Changes to a minibinder against MinC

The target was septum site-determining protein MinC from a Syntrophomonadaceae bacterium.

Target sequence: MTLALPPTSRTTRERDAEGSDIIVKRTLRSGQKIIHDGSIVILGDVHESAEVIASKDIIVLGRLEGVVHAGCFGDLSSIVLALRLMPRQVRIADKISRPPSDSPPNENPEMAYVEDGSIYVREYRVPRSSRKRASN

Starting binder: GDEDDEEDDDVEFDPNNLSNETVVRYFRRMKRILRGMRREAEAEGPSEAVAIAIVERGIRLLSRLKRRVRAQ

The two are predicted to dock like this:
Amino acid sequence: MTLALPPTSRTTRERDAEGSDIIVKRTLRSGQKIIHDGSIVILGDVHESAEVIASKDIIVLGRLEGVVHAGCFGDLSSIVLALRLMPRQVRIADKISRPPSDSPPNENPEMAYVEDGSIYVREYRVPRSSRKRASN
Amino acid sequence: GDEDDEEDDDVEFDPNNLSNETVVRYFRRMKRILRGMRREAEAEGPSEAVAIAIVERGIRLLSRLKRRVRAQ
């Protein structure tokens, strides 16, 4: 049971996230679940049947295909960011988005966030998607 | 650019090599992505204030975690 974390201070916007955040250095596979009171940064993928629940932000340096819930205690300022954002479901606070299963693949990083009571997704179009090849 | 912009960060994911140096490079890549989003939102004007604040929160998070990884 994770008790509701009292606000760290009256200056939460200015000093939030100061030390409870975790780094998960692995892929989450089917049936794995992480619940954390803080932000979660995952170095790996989140598979389709995996679940990530955080009281603040969720950042995935990989493919996010599972179910994620950022801001689970009601923090509407939380984000979900992934190198490939292909979730089965995204929740931020009390907002829910379930992308259509036939959505075309997107190879650009995307960030989900709440604005005006709805979840929006912003894409970063990588302007330099190719690297120079070394010539031998 | 700034100190970490657009260095060659074409790092292949290696589940057996999550050294602190590799993790720092991954965080640098994600921070670069967030800075790009911030630049686009800033160019679009004051209607994007929410997006800018949220991106800056993400940048601060990654900066703190990068420092923690380096201290290990």
């Amino acid at each position: 049971m994770t008790l509701a974390l009292p606000p760290t201070s009256r200056t939460t916007r200015e000093r939030d996230a100061e030390g409870s955040d975790i780094i998960v250095k692995r892929t989450l596979r089917s049936g794995q679940k992480i619940i954390h009171d803080g932000s979660i940064v995952i170095l790996g993928d989140v598979h389709e049947s995996a679940e990530v629940i955080a009281s603040k932000d969720i950042i995935v340096l990989g493919r996010l295909e599972g179910v994620v819930h950022a801001g689970c205690f009601g923090d509407l300022s939380s984000i979900v960011l992934a190198l490939r954002l292909m979730p089965r479901q995204v929740r931020i606070a009390d907002k829910i988005s379930r992308p259509p299963s036939d959505s075309p693949p997107n190879e650009n990083p995307e960030m989900a966030y709440v604005e005006d009571g709805s979840i929006y997704v912003r894409e970063y179009r990588v302007p330099r998607s190719s690297r120079k090849r070394a010539s031998n | 650019g700034d100190e970490d912009d657009e260095e060659d960060d074409d790092v292949e994911f290696d589940p057996n090599n999550l050294s602190n140096e590799t993790v720092v490079r991954y965080f640098r890549r994600m921070k670069r992505i967030l800075r790009g989003m911030r630049r686009e939102a800033e160019a679009e004007g004051p209607s994007e204030a929410v997006a800018i604040a949220i991106v800056e929160r993400g940048i601060r998070l990654l900066s703190r975690l990068k420092r923690r990884v380096r201290a290990q």

All structures and binding effects here were computed rather than measured.

1. Predicted binding after Gly58Ala was essentially unchanged. In the binder's second helix, glycine and alanine both only grazed target Ile79, so the added methyl group apparently found little to grip. The starting sequence remained the working design.

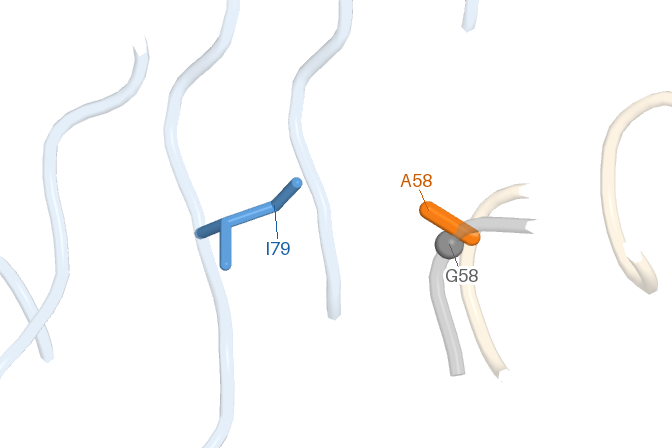
Gly58Ala beside target Ile79, with the old side chain gray, the new one orange and the target blue. Each close-up shows one of several predicted models, with close polar atoms joined by dashes; the text goes by what most predictions agree on, which may be fewer bonds.

2. The Asp5Glu+Glu40Gln variant was predicted to outperform the working design and replaced it. Binder loop position 5 made no lasting contact either way. In the first helix, Glu40 had skimmed target Arg122, Glu123 and Tyr124, whereas glutamine lay against Tyr124 and hydrogen-bonded to the target's Arg125 backbone. An amide can donate hydrogen bonds as a carboxylate cannot, a plausible benefit, though neither change was tested alone.

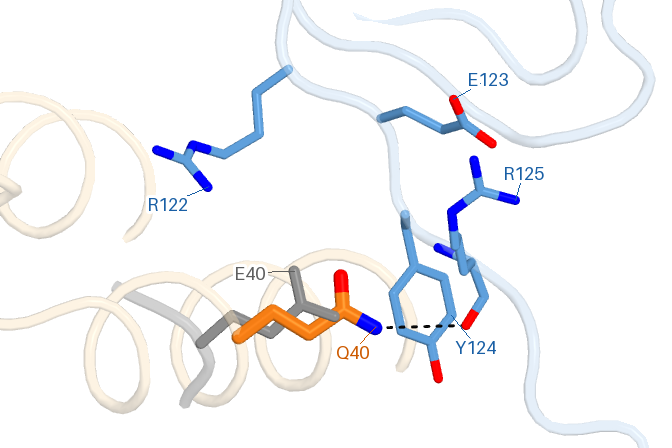
Glu40Gln with target Arg122, Glu123, Tyr124 and Arg125.

3. With the working design as the baseline, Ala41Asn+Leu65Val sharply lowered predicted affinity and was discarded. Ala41, in the first helix, had brushed target Arg122, while Leu65, in the second, had rested on target Asp21, Ile23 and Val41. Valine may have been too short for that patch, but the complex could not be modelled reliably and either change could have been responsible.

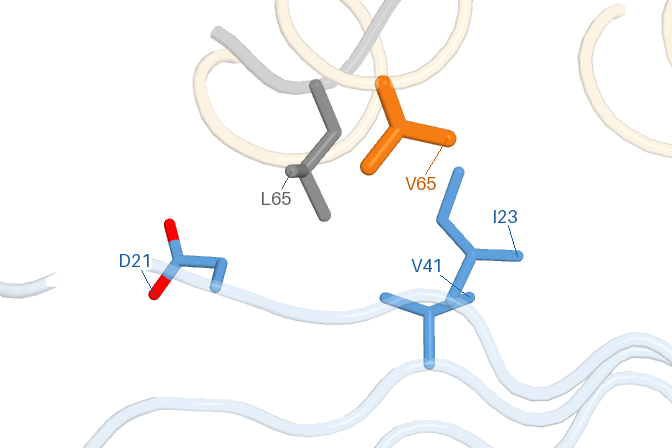
Leu65Val with target Asp21, Ile23 and Val41.

4. Predicted binding after Phe27Gly was greatly reduced. This first-helix phenylalanine had covered target Ile23 and Val41, and the variant had no dependable placement. Glycine removed a hydrophobic ring and may also have loosened the helix. Phenylalanine stayed.

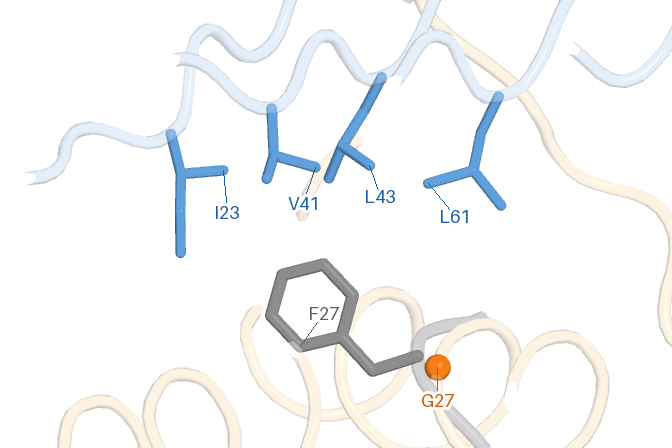
Phe27Gly laid onto the earlier design's pose, with target Ile23, Val41, Leu43 and Leu61.

5. In the predictions, Ala51Tyr performed better than the working design and was kept. Alanine, early in the second helix, had contacted target Arg122, and tyrosine also reached target Met111 and Tyr113. The ring's broader packing probably outweighed losses elsewhere, including binder Glu44's salt bridge to target Arg122.

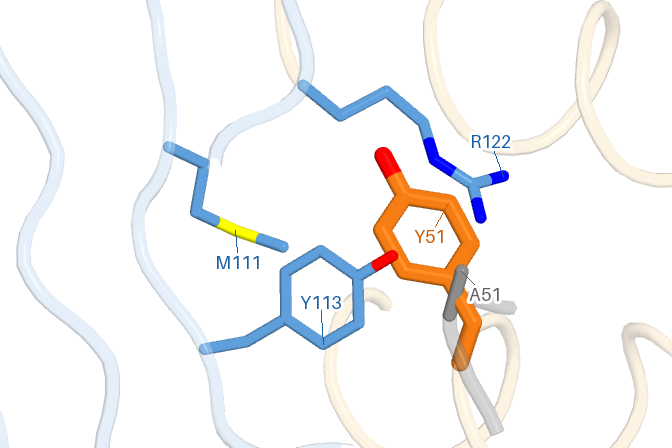
Ala51Tyr with target Met111, Tyr113 and Arg122.

6. Relative to the working design, Phe27Tyr lowered computed affinity by a wide margin and was rejected. The ring still sat on target Ile23 and Val41, so the contacts did not explain the drop. One possibility was the cost of burying a hydroxyl against nonpolar side chains.

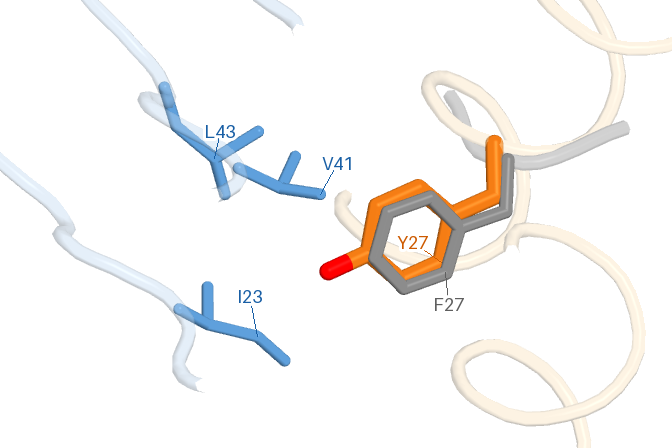
Phe27Tyr with target Ile23, Val41 and Leu43.

7. Modelled binding after Glu12Leu+Glu48Tyr stayed about level, and neither loop change was kept. Binder position 12 had no stable contact before or after. Tyr48 traded a salt bridge with target Arg122 for packing against it, while binder Glu44 regained its own bridge to that arginine, perhaps compensating.

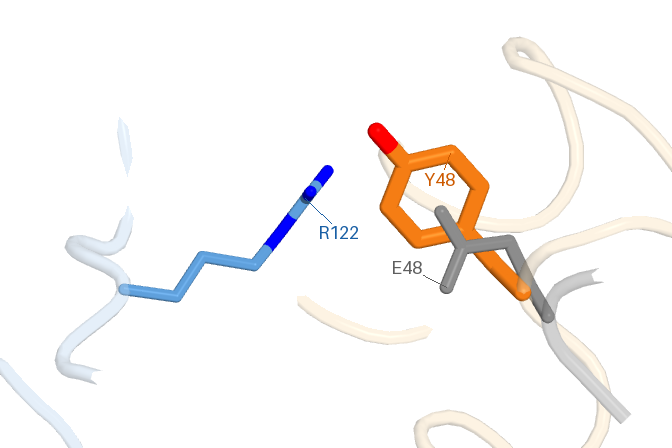
Glu48Tyr beside target Arg122.

8. The Met30Tyr variant was predicted to fare worse than the working design. In the first helix, methionine had touched target Leu61, Leu81 and Leu83, but tyrosine missed Leu81. A flexible nonpolar chain probably fitted this leucine cluster better than a rigid ring, and methionine was retained.

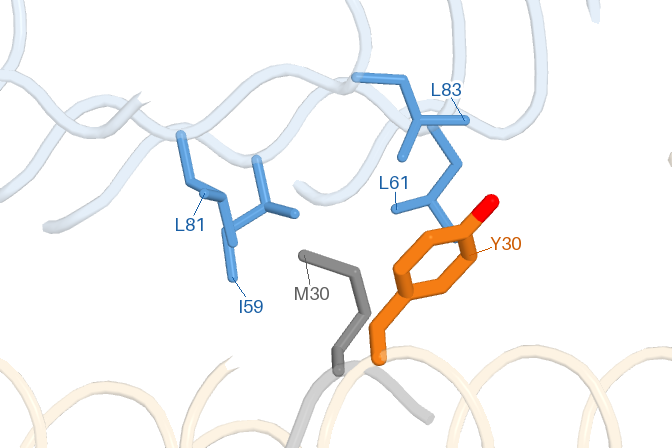
Met30Tyr with target Ile59, Leu61, Leu81 and Leu83.

9. Against the working design, Gly36Met kept predicted affinity at baseline and was not adopted. The first-helix glycine had scarcely reached target Tyr124. Methionine settled against it, but binder Gln40 lost its packing there, suggesting one contact had merely replaced another.

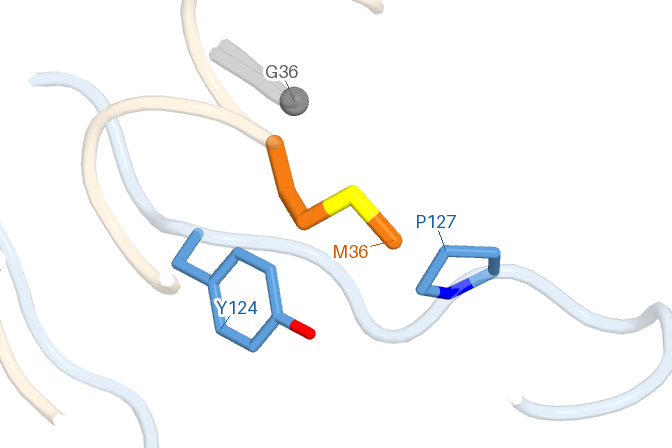
Gly36Met with target Tyr124 and Pro127.

10. Expected binding after Gly36Leu was about the same, so glycine stayed. Leucine reached target Pro127 as well as Tyr124, and binder Gln40 again lost its packing on that tyrosine. Extra hydrophobic bulk here seemed to offer no net benefit.

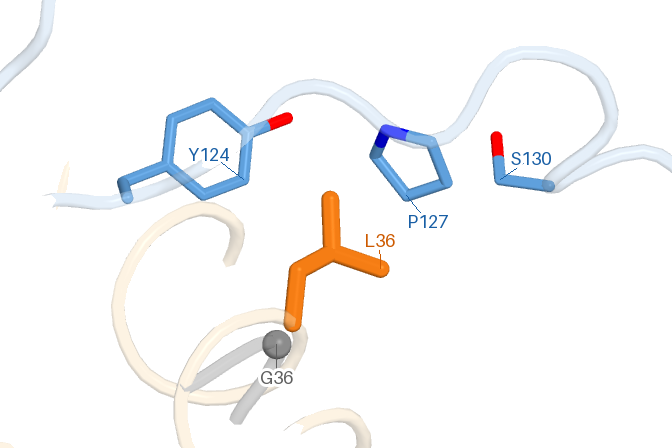
Gly36Leu with target Tyr124, Pro127 and Ser130.

11. The Phe27Glu variant performed far worse than the working design in the predictions and was dropped. No convincing bound arrangement emerged. A charged carboxylate was presumably a poor substitute for the ring on target Ile23 and Val41, which could offer it no polar partner.

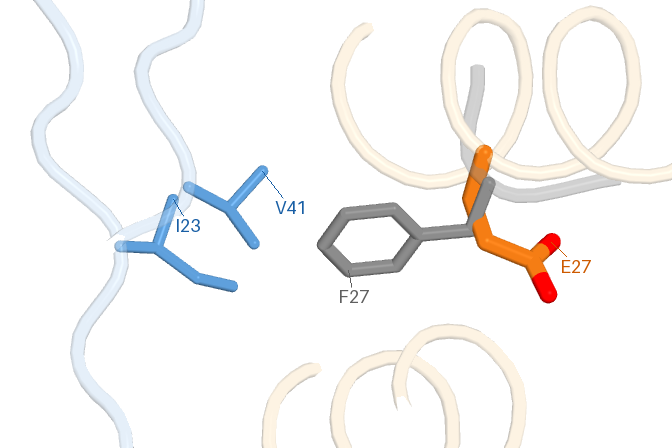
Phe27Glu with target Ile23 and Val41.

12. With the working design as the baseline, Ile54Arg raised predicted affinity and was carried forward. In the second helix, isoleucine had leaned on target Tyr113, while arginine also spanned target Ser77, Ile79 and Met111. It formed no salt bridge, so reach may have mattered more than charge. Nearby, binder Val50 gained contact with target Glu115.

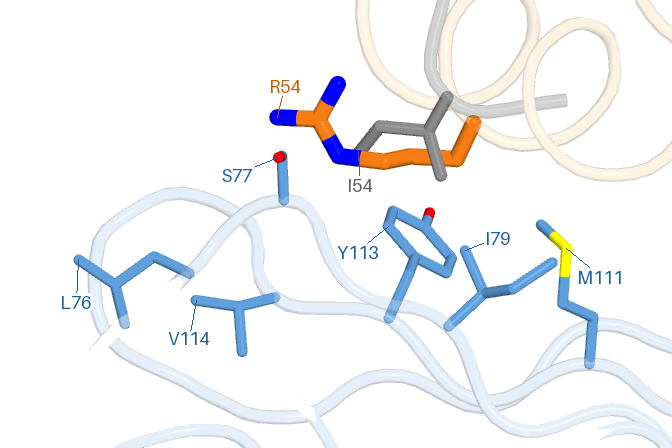
Ile54Arg with target residues including Ser77, Ile79, Met111 and Tyr113.

13. Predicted binding after Leu18Glu+Leu65Arg fell steeply, and the pair was discarded. The binder's loop residue Leu18 had lain against target Lys25, and its Leu65 against target Asp21, Ile23 and Val41. Neither replacement held a contact, despite the opposite charges available, and binder Arg68 lost its hydrogen bond to the target's Asp21 backbone. Lost hydrophobic packing was the likely cause, though the round could not separate the two changes.

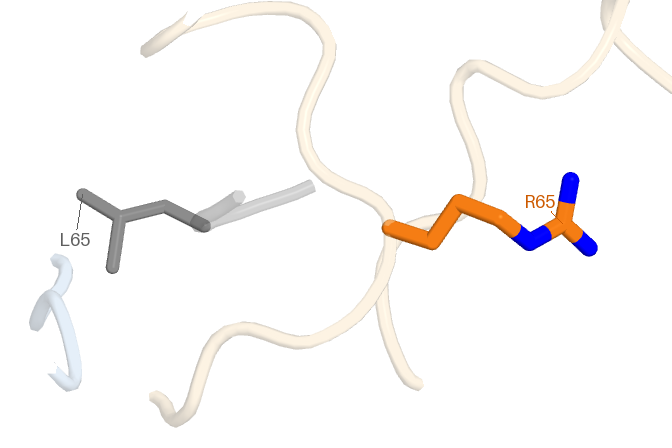
Leu65Arg, with the old binder laid onto the new pose.

14. The Leu18Phe+Tyr51Ala variant was predicted to be on par with the working design and was not kept. Phe18 held target Lys25 and added target Leu43. Ala51 retained target Tyr113 and Arg122 but gave up Met111, which binder Met37 picked up. Gains may have offset losses, or the tyrosine may have mattered less once binder Arg54 was present.

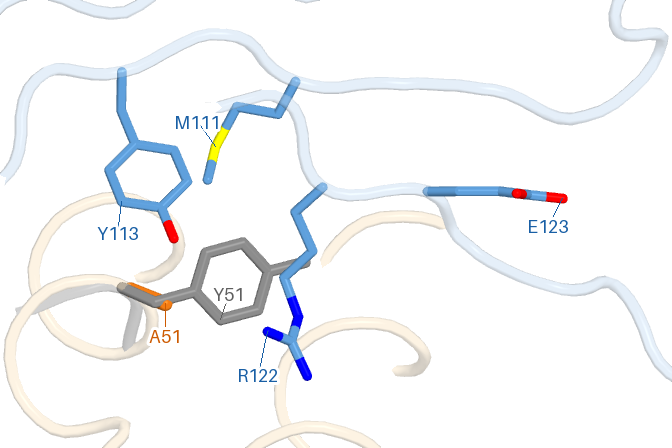
Tyr51Ala with target Met111, Tyr113, Arg122 and Glu123.

15. Compared with the working design, Leu62Tyr left computed affinity near baseline. The second-helix leucine had contacted target Val41 and Ile59, while tyrosine found no consistent partner and several first-helix contacts shifted. The contacts did not explain why this cost so little. Leucine stayed.

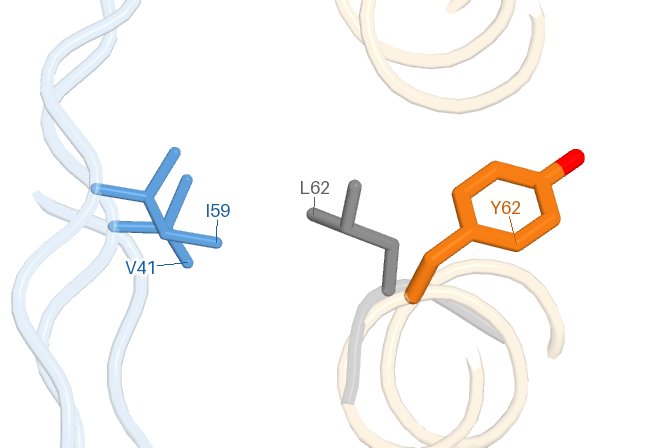
Leu62Tyr with target Val41 and Ile59.

16. Modelled binding after Leu18His+Phe27Ala was reduced, and both changes were dropped. His18 stayed against target Lys25 and hydrogen-bonded to it through the binder backbone. Ala27 lost the ring's hold on target Ile23, Val41 and Leu61. That loss fitted the earlier rounds at position 27, although the histidine's share was unknown.

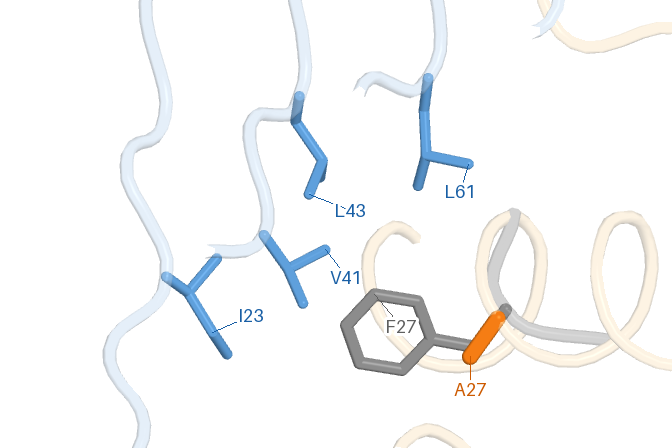
Phe27Ala with target Ile23, Val41, Leu43 and Leu61.

17. The Glu7Asp+Gly58Ala variant roughly matched the working design in the predictions and was set aside. Neither acid at binder loop position 7 steadily engaged the target. Like glycine, Ala58 only brushed target Ile59 and Ile79. It also grazed target Met111, where binder Arg54 lost its packing, so little seemed gained overall.

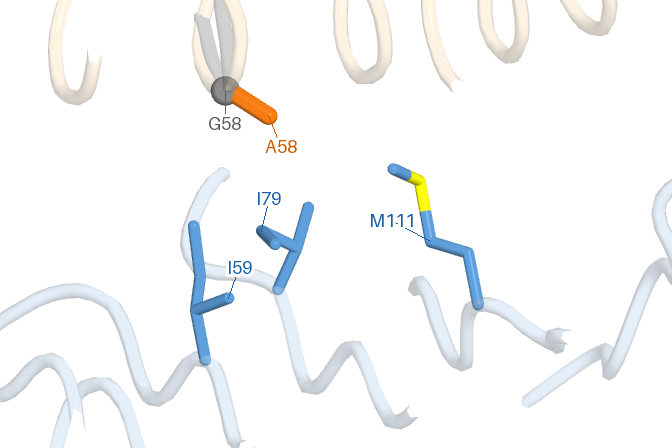
Gly58Ala with target Ile59, Ile79 and Met111.

The best design overall came from round 12 and carried Asp5Glu+Glu40Gln+Ala51Tyr+Ile54Arg. It was predicted to bind far better than the starting sequence, with a confidently modelled interface.

Final binder: GDEDEEEDDDVEFDPNNLSNETVVRYFRRMKRILRGMRRQAEAEGPSEAVYIARVERGIRLLSRLKRRVRAQ

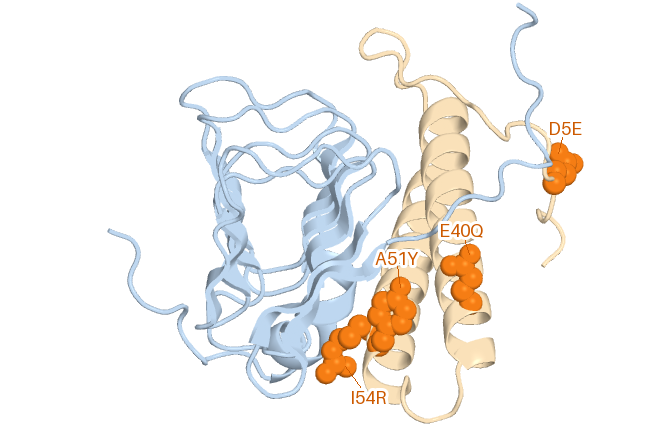
The final complex, with the target pale blue, the binder pale orange and side chains that differ from the start as orange spheres.

The predictions favored nonpolar side chains over the target's strand residues Ile23, Val41, Ile59, Leu61 and Leu81. The clearest cases were binder Phe27, where even tyrosine was very costly, and binder Met30, which did better than tyrosine. Binder Leu65 also looked worth preserving, although it was only changed in pairs.

Around target Met111 and Tyr113, they favored long or broad side chains, namely binder Arg54 and, less consistently, Tyr51. Polar contacts bordered these patches. Binder Gln40 bonded to the target's Arg125 backbone, while the untested binder residues Arg57 and Arg64 bridged to target acids, the former to Asp57 and Asp75 and the latter to Asp21.

Added bulk at binder positions 36, 58 and 62 brought no predicted gain. The changes to avoid, by these predictions, were a small or polar residue at binder position 27, tyrosine at 30, and swapping the leucines at 18 and 65 together for charged residues.